The surface covered by this nanobody (VHH) was a mostly helical patch of glutamate 5-kinase from Bacillota, with a few loop residues and a mixture of charged and nonpolar side chains.

Target sequence: MRQKVTTQNKIVIKIGSSSLTHESGLIDLWKMESLVRQIVNIHNSGKKVIVVSSGAIAAGMGKMHLSERPQSIPEKQAAAAVGQSTLMHMYEKFFSEYGITVAQVLLTKEDMYEETRREHCTNALNTLIKHNIIPIINENDVVAIDEIKVGDNDTLSAEVCKMISFECLIILSDINGVYDKDPRQNPDAVQIFEIDDIRALDKIDASDSNTSVGTGGMITKFNAARLLAPSKINLLIINSQVDHILDRTLEGEKLGTFFHFSNSY

Starting nanobody: QVQLAESGGGLVQPGGSLRLSCSASGGSFSVYDMGWYRQAPGKQRELVASISNTKNGVTNYADSVKGRFTISRDNVEKRVYLEMNNLKPEDTAVYYCNAEKFGKHYWGQGTQVTVSS

Computed backbone of the complex, before any changes:
């Protein structure tokens, strides 16, 4: 079944903050260079790539020398503004080493809910892709408030896939994928390598007996999967700490969890 | 927010056909995944058919209705349709139009479909 992965030509890649930064919030040059090089390889192989990047707040905390995560909305917005500038500067630098132009795209929930704005975003992204420019998308944290926030980049990346009609979402995470039950509470938990029916997630949620799955980050990934299922857009959840993870995954190696909704319903 | 109104329900004999229609107002219709659900007395509401908001309009059907029902949407007229053929008594239910965005569901008032001799 992993042969389906090798034929995906239009891919959104979501990059989590831990994949780009040290604990301090400063850019981890080796991590970022490795991911950029792999994305360049994918791009040069003829695939269309959109990147959804996290890490702005964490990078901003590091640059502002904050010891704790900001709790207030204005402090989070300030850290995101400082960090987003840093992240885009480094992306531009690393991609330019390979002659590839990147573009910053900042979106809000309203941009994707409102029909005219959604159409404008779609047209702009298609135009960038046509010119062989890799869009790098993040939520516009400075202007996003709780009411209009998408809430997380897993959900944002899923909606981008739907908006632009891309075939596959790859979520780079700090976990190996989906387990049949919370591995922190169940030492006999078994990793699930393939999910072909979205209803399988209902059983995993039920086995935990609470709305907070043992890994809070997994809730947003399940939400992304549920958003993609009606459109039958494929999803991969893979561990960014595995060497050459993107190249190996796209060559069909059995890594992480592959969602292919061919048997949903 | 989007508002939905169903029409086209009624009484029909087994083997007959009906066409349900759902009109949408107040909102950006093309951004919603659309669907039809049904609820028989004493049963839970269940998905019958869905059609995505993607360019290709990907459709999904419950196994019990595959080959008999067809969902379609018209983004210009802001309508969703359910063509129901070869109707069976077990299809008797209140049918609800559904619009979904970001996991949030919006519902119509429902239309009764009764299949009886």
């Amino acid at each position: 079944m992993r042969q389906k992965v090798t034929t995906q030509n239009k891919i959104v890649i979501k990059i989590g903050s831990s994949s780009l930064t040290h604990e301090s919030g400063l850019i981890d040059l080796w991590k970022m260079e490795s991911l950029v090089r792999q994305i360049v390889n994918i791009h040069n192989s003829g695939k269309k790539v959109i990147v959804v990047s996290s890490g702005a707040i964490a990078a901003g905390m590091g640059k502002m020398h904050l010891s704790e995560r900001p709790q207030s909305i204005p402090e989070k917005q300030a850290a995101a503004a400082v960090g987003q500038s840093t992240l885009m500067h480094m992306y531009e630098k690393f991609f330019s080493e390979y002659g590839i132009t990147v573009a910053q795209v900042l979106l809000t929930k309203e941009d994707m809910y409102e029909e005219t704005r959604r159409e404008h975003c779609t047209n702009a992204l298609n135009t960038l892709i046509k010119h062989n420019i890799i869009p790098i998308i993040n939520e516009n944290d400075v202007v996003a408030i709780d009411e209009i926030k998408v809430g997380d980049n897993d959900t944002l990346s899923a909606e981008v896939c739907k908006m632009i009609s891309f075939e596959c979402l790859i979520i780079l995470s700090d976990i190996n994928g989906v387990y049949d039950k919370d591995p922190r509470q169940n030492p006999d938990a078994v990793q699930i390598f393939e999910i072909d029916d979205i209803r399988a997630l209902d059983k995993i949620d039920a086995s935990d007996s609470n709305t907070s799955v043992g890994t809070g980050g997994m809730i947003t990934k399940f939400n992304a999967a549920r958003l993609l299922a009606p459109s039958k857009i494929n999803l991969l959840i893979i561990n960014s700490q595995v060497d050459h993870i993107l190249d190996r995954t796209l060559e069909g190696e059995k890594l992480g969890t592959f969602f292919h909704f061919s048997n949903s319903y | 927010q989007v508002q939905l109104a169903e029409s086209g329900g009624g009484l029909v004999q087994p083997g007959g056909s009906l066409r349900l229609s759902c009109s949408a107002s107040g909102g950006s219709f093309s951004v919603y995944d659309m669907g039809w659900y049904r609820q028989a007395p004493g049963k839970q509401r269940e998905l019958v058919a869905s059609i995505s908001n993607t360019k290709n309009g990907v459709t999904n059907y419950a196994d019990s209705v595959k080959g008999r029902f067809t969902i379609s949407r018209d983004n210009v007229e802001k309508r969703v349709y359910l063509e129901m053929n070869n109707l069976k008594p077990e299809d008797t239910a209140v049918y609800y139009c559904n619009a979904e965005k970001f996991g949030k569901h919006y519902w119509g008032q429902g239309t009764q479909v009764t299949v009886s001799s």

All structures and outcomes here were computed, so they describe the quality of a predicted interface and were never checked by experiment. Numbering runs sequentially along each chain, without an antibody scheme. Each trial was built on and compared with the best design so far, called the reference.

Trial 1, D33->Y/S52->N in CDR1 and CDR2, came out behind in the prediction. It exchanged an acid for an aromatic ring and enlarged a small polar residue. Neither the starting design nor the mutant could be placed reliably on the target, so there were no contacts to explain the difference. The start remained the reference.

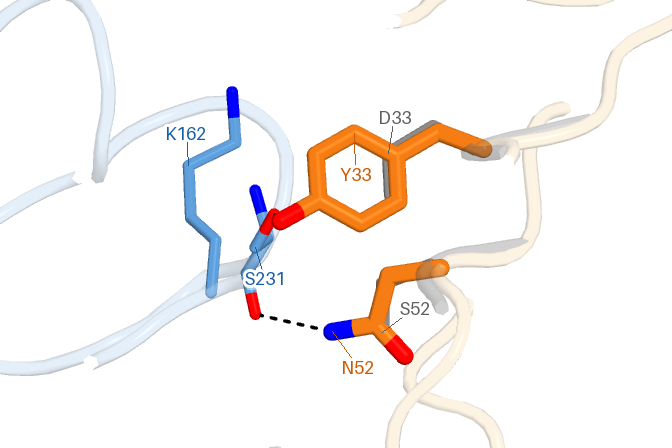
D33->Y/S52->N near target K162 and S231, with the old binder laid onto the new pose, old side chains in gray, new ones in orange and target residues in blue. Dashes in these pictures mark polar contacts in a single prediction; the text counts only contacts that most of the models share.

Trial 2 made E100->N/G103->L in CDR3, and the modelled interface improved greatly. The nanobody now had a well-defined pose, with its L103 resting against target N223, R226 and L227, while its N100 made no lasting contact. Leucine plausibly supplied packing surface that glycine lacked, but removing the charge at position 100 could also have mattered. The two effects were not separated, and both mutations entered the reference.

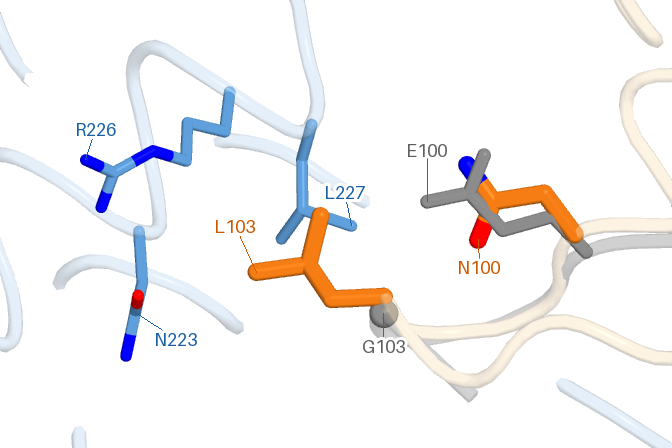
E100->N/G103->L, shown with target N223, R226 and L227.

In trial 3, D33->Y/S52->V was predicted to weaken binding sharply. In the reference, binder D33 formed a salt bridge with target K162 and touched target P230, while binder S52 lay against target S231. The mutant no longer had a dependable pose. Losing the charge pair was a likely cause, although the branched valine may have contributed.

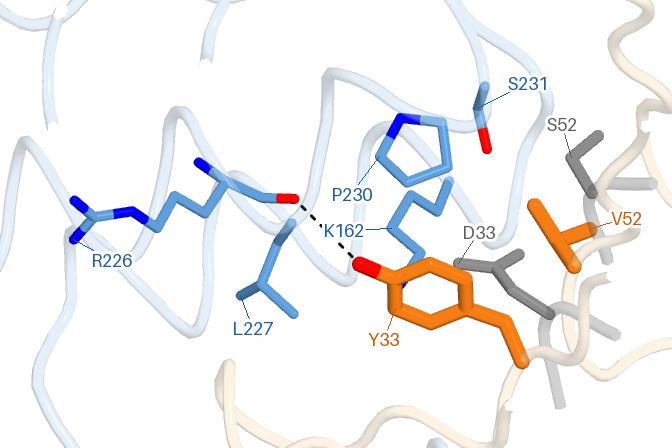
D33->Y/S52->V, shown with target K162, R226, L227, P230 and S231.

Trial 4, K55->R in CDR2, left the prediction essentially level. The lysine had used its backbone to hydrogen-bond to target S165, whereas arginine only grazed that residue. The swap conserved the positive charge, and the lost bond apparently mattered little. K55 was kept.

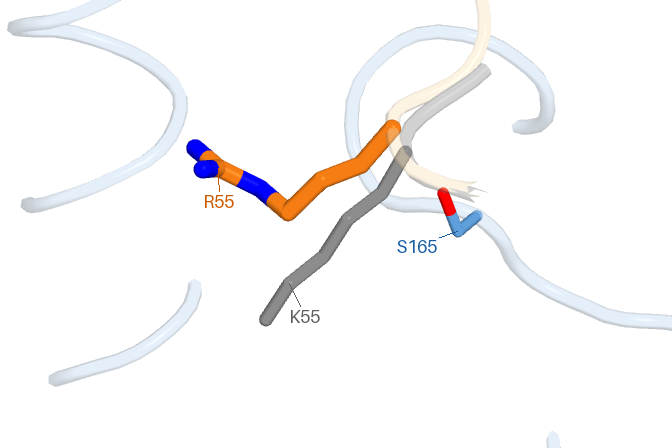
K55->R beside target S165.

Trial 5 combined CDR2 and CDR3 mutations in T59->Q/L103->F, and the modelled interaction was about as strong as before. Either residue at binder position 59 merely brushed target K232, and phenylalanine covered the same target trio as leucine: N223, R226 and L227. Elsewhere, binder N60 reached target Y265 and binder D33 left target P230. The larger ring seemed to be accommodated without obvious benefit, and the reference stood.

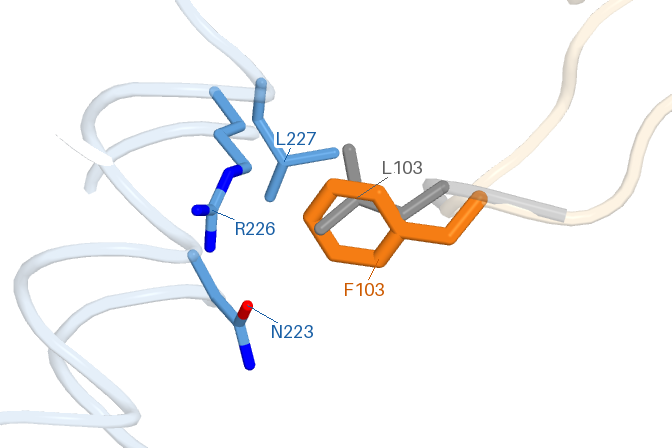
L103->F, shown with target N223, R226 and L227.

With K101->L in CDR3, the design in trial 6 was expected to be a stronger binder. Lysine had simply leaned on target Y113. Leucine kept that contact, added a backbone hydrogen bond to it and packed against target E159. Binder S28 also gained a hydrogen bond to the backbone of target E115, binder N60 met target Y265, and binder F102 traded target L227 for M112, while binder D33 lost touch with target P230. The shorter, uncharged side chain probably let the loop settle better against the tyrosine. This became the reference.

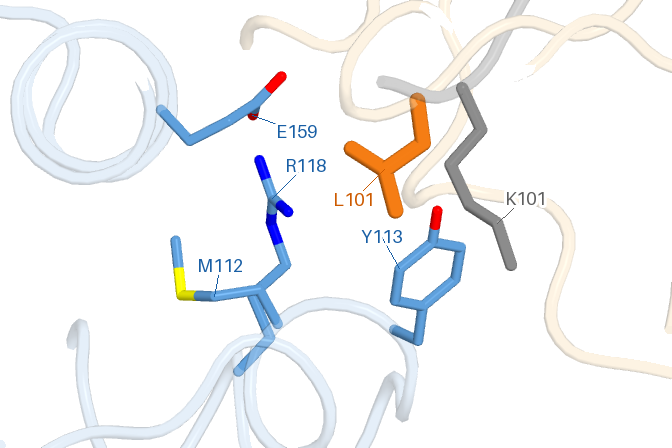
K101->L among target M112, Y113, R118 and E159.

Trial 7 introduced V31->M in CDR1, and the modelled interface deteriorated badly. Valine had sat against target Y113, E115 and R118. Methionine retained these and reached target E114 too, and binder D33 regained target P230, but the bond from binder S28 to the target E115 backbone disappeared. The longer side chain may have displaced CDR1, though the contacts hardly explained so large a setback.

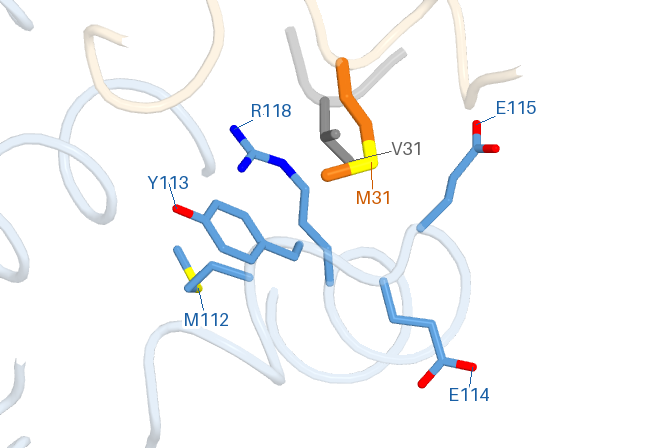
V31->M among target M112, Y113, E114, E115 and R118.

In trial 8, G57->K/K104->E, in CDR2 and CDR3, came out ahead in the prediction. Binder position 57 had no stable partner before or after. At position 104, lysine had only skimmed target Y113, whereas glutamate hydrogen-bonded to it and formed a salt bridge with target K109. Binder F102 also gained a backbone hydrogen bond to target E159. Placing an acid near a target lysine was the likelier explanation, but this trial alone could not divide the credit. Both mutations were carried forward.

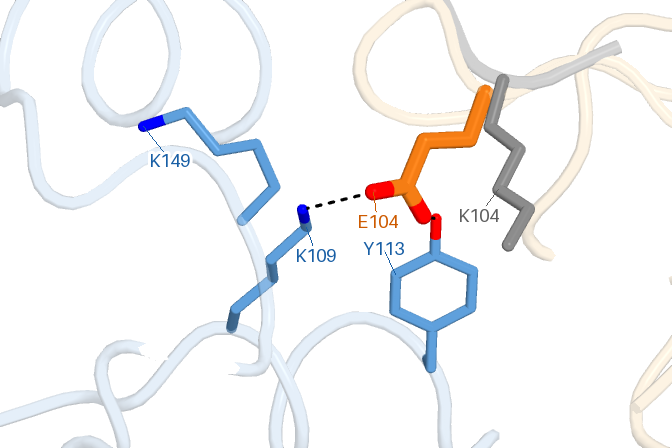
K104->E, shown with target K109, Y113 and K149.

Trial 9, E104->L, was predicted to weaken binding. Leucine made only glancing contact with target Y113, and the salt bridge to target K109, the hydrogen bond to the tyrosine and the bond from binder F102 to target E159 all vanished. As a single mutation, this supported a contribution from the carboxylate that a nonpolar group of similar size could not replace.

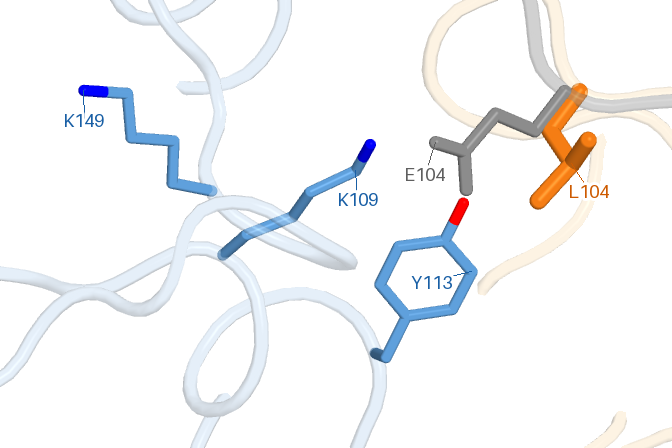
E104->L, shown with target K109, Y113 and K149.

After D33->R in trial 10, the modelled interaction became far weaker. The aspartate had paired with target K162, and with arginine in its place the nanobody could not be positioned with any certainty. Reversing the charge presumably turned attraction into repulsion, and the extra bulk may have compounded it.

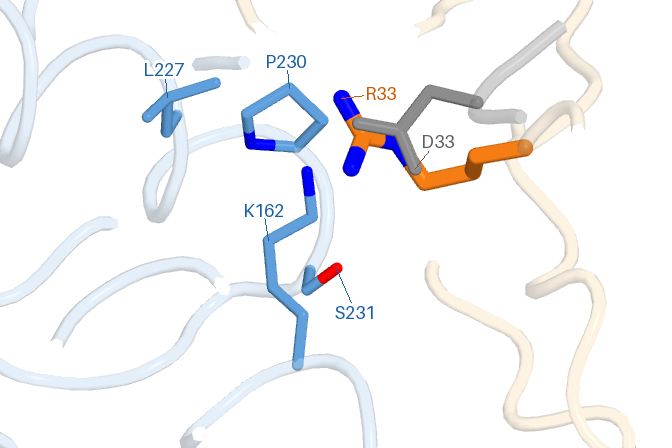
D33->R, shown with target K162, L227, P230 and S231.

Trial 11, N53->H/T54->W in CDR2, fell far behind in the prediction. Binder N53 had lightly touched target R118, E159, K162 and S231, while binder T54 packed against target K162. Histidine took over that packing and bonded to the lysine's backbone, but tryptophan found no steady partner. Although binder N56 gained a hydrogen bond to target S231, CDR1 lost backbone-mediated bonds from its S28 to target Y113 and from its F29 and S30 to target E115. Added bulk in one loop may have shifted its neighbour, with neither mutation identifiable as the cause.

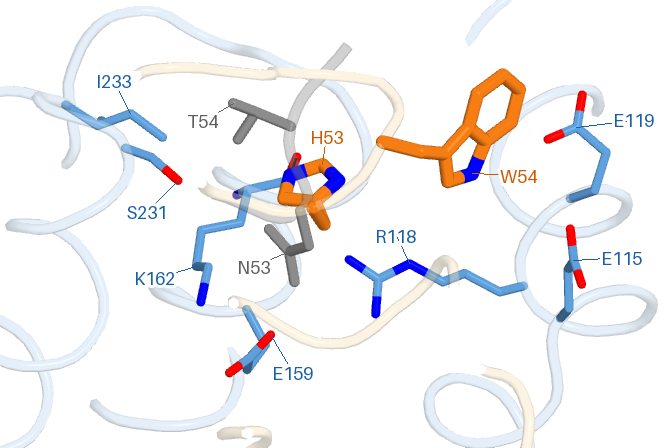
N53->H/T54->W, shown with target E115, R118, E119, E159, K162, S231 and I233.

Trial 12 made S52->L, giving what was expected to be a weaker binder. Serine had contacted target S231, and leucine added target P230. However, the same CDR1 hydrogen bonds were lost as in trial 11, suggesting that a larger residue here gained local packing at the expense of the overall fit.

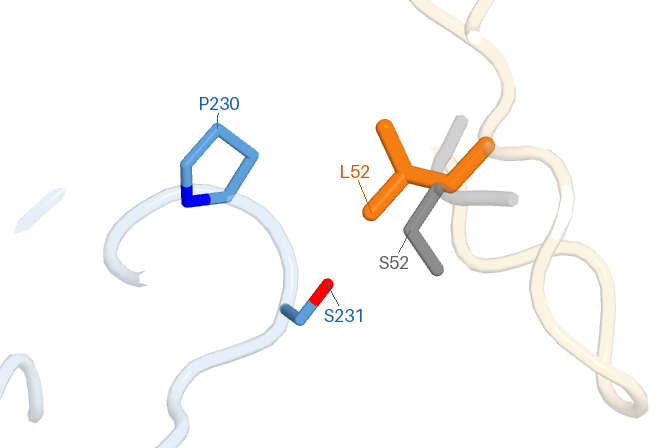
S52->L beside target P230 and S231.

With L101->H in trial 13, the modelled interface deteriorated. Histidine still lay against target Y113 but lacked leucine's backbone bond to it and the packing on target E159. Binder F102 lost its bond to that glutamate as well, while binder D33 recovered target P230. A flat, polar ring apparently seated CDR3 less well than leucine did.

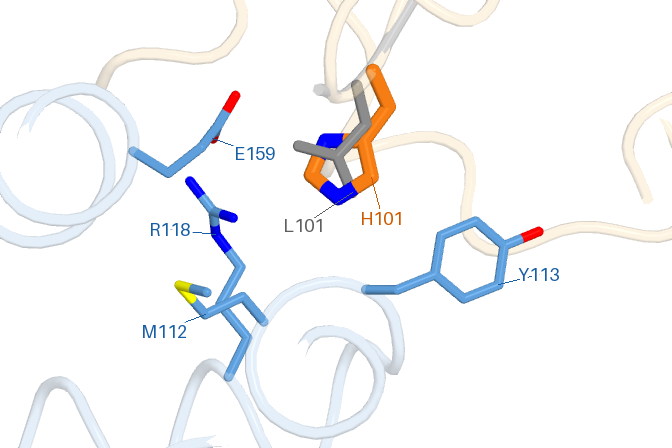
L101->H among target M112, Y113, R118 and E159.

Trial 14, L103->Q, made no appreciable difference to predicted binding. Glutamine kept the contacts with target N223 and L227 and gave up target R226. Together with the phenylalanine variant, this suggested a tolerant position that did not strictly need a hydrophobic side chain. Leucine stayed.

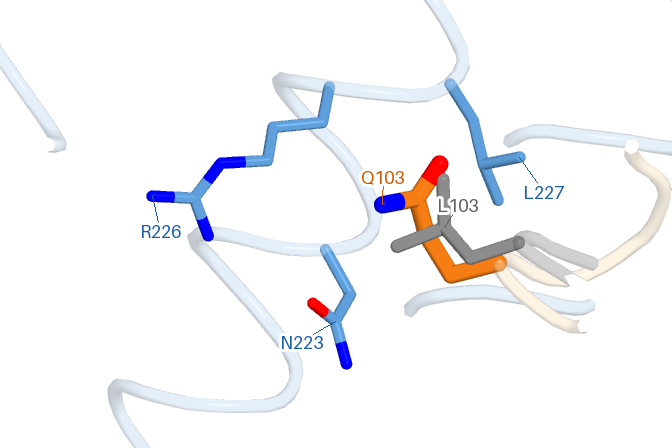
L103->Q, shown with target N223, R226 and L227.

In trial 15, S30->D in CDR1 made the modelled interaction weaker. Serine had hydrogen-bonded to target E115 through both backbone and side chain. Aspartate still touched that glutamate but made neither bond, and the backbone bond from binder F29 went too. Repulsion between the two nearby negative charges was the natural reading.

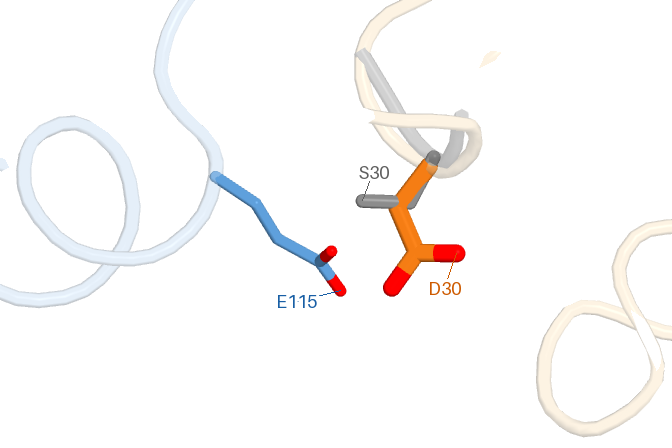
S30->D beside target E115.

Trial 16, Y32->R/L101->V in CDR1 and CDR3, was predicted to weaken binding greatly. Binder Y32 had packed against target Y113, and arginine offered a hydrogen bond instead. Valine still touched that tyrosine but lost leucine's backbone bond to it and the contact with target E159, while binder D33 picked up target P230. Poorer packing around the target tyrosine was plausible, though either mutation could have dominated.

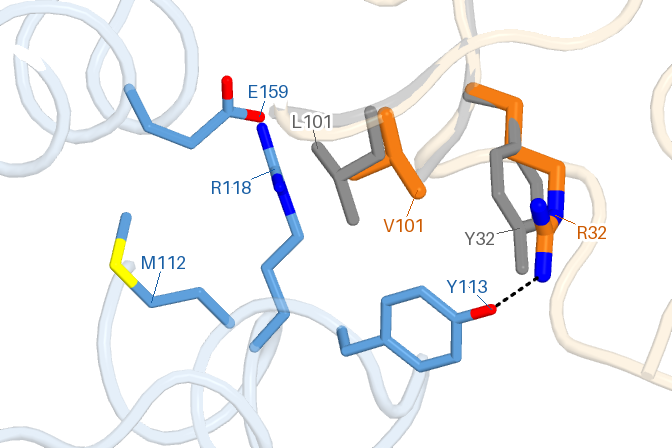
Y32->R/L101->V among target M112, Y113, R118 and E159.

The best design overall was the reference from trial 8, carrying G57->K/E100->N/K101->L/G103->L/K104->E. It came out far ahead of the start in the prediction, with a confidently modelled interface.

Final nanobody: QVQLAESGGGLVQPGGSLRLSCSASGGSFSVYDMGWYRQAPGKQRELVASISNTKNKVTNYADSVKGRFTISRDNVEKRVYLEMNNLKPEDTAVYYCNANLFLEHYWGQGTQVTVSS

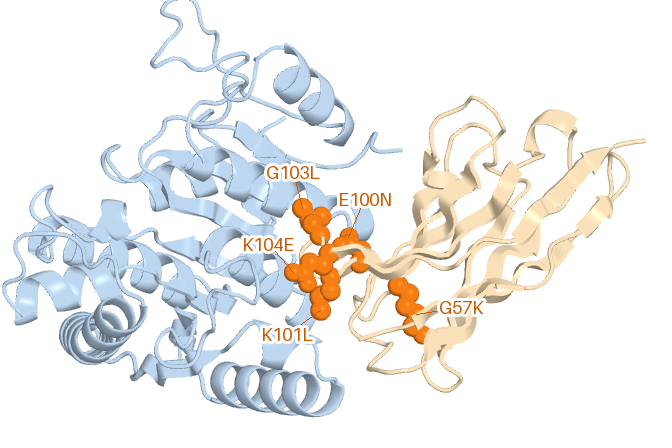
The whole final complex, with the target in pale blue, the binder in pale orange and side chains that differ from the start as orange spheres.

For this target, the predictions favored acids at binder positions 33 and 104, facing target K162 and K109. They also favored packing around target Y113, supplied by binder V31, Y32, L101 and F102, with leucine preferred to lysine or histidine at 101. Binder F102 made the broadest contact but was never varied. Binder S28, F29 and S30 held target E115 through hydrogen bonds, and the neutral serine suited position 30. Binder position 103 accepted leucine, phenylalanine or glutamine against target N223 and L227, while the separate value of binder K57 and N100 remained unknown.

The predictions disfavored a positive charge opposite target K162, an acid beside target E115, a nonpolar replacement for binder E104, and extra bulk at binder positions 31, 52 or the 53/54 pair. Those bulkier variants all gained contacts yet lost CDR1 hydrogen bonds, so the models appeared to reward preserving that network over adding surface.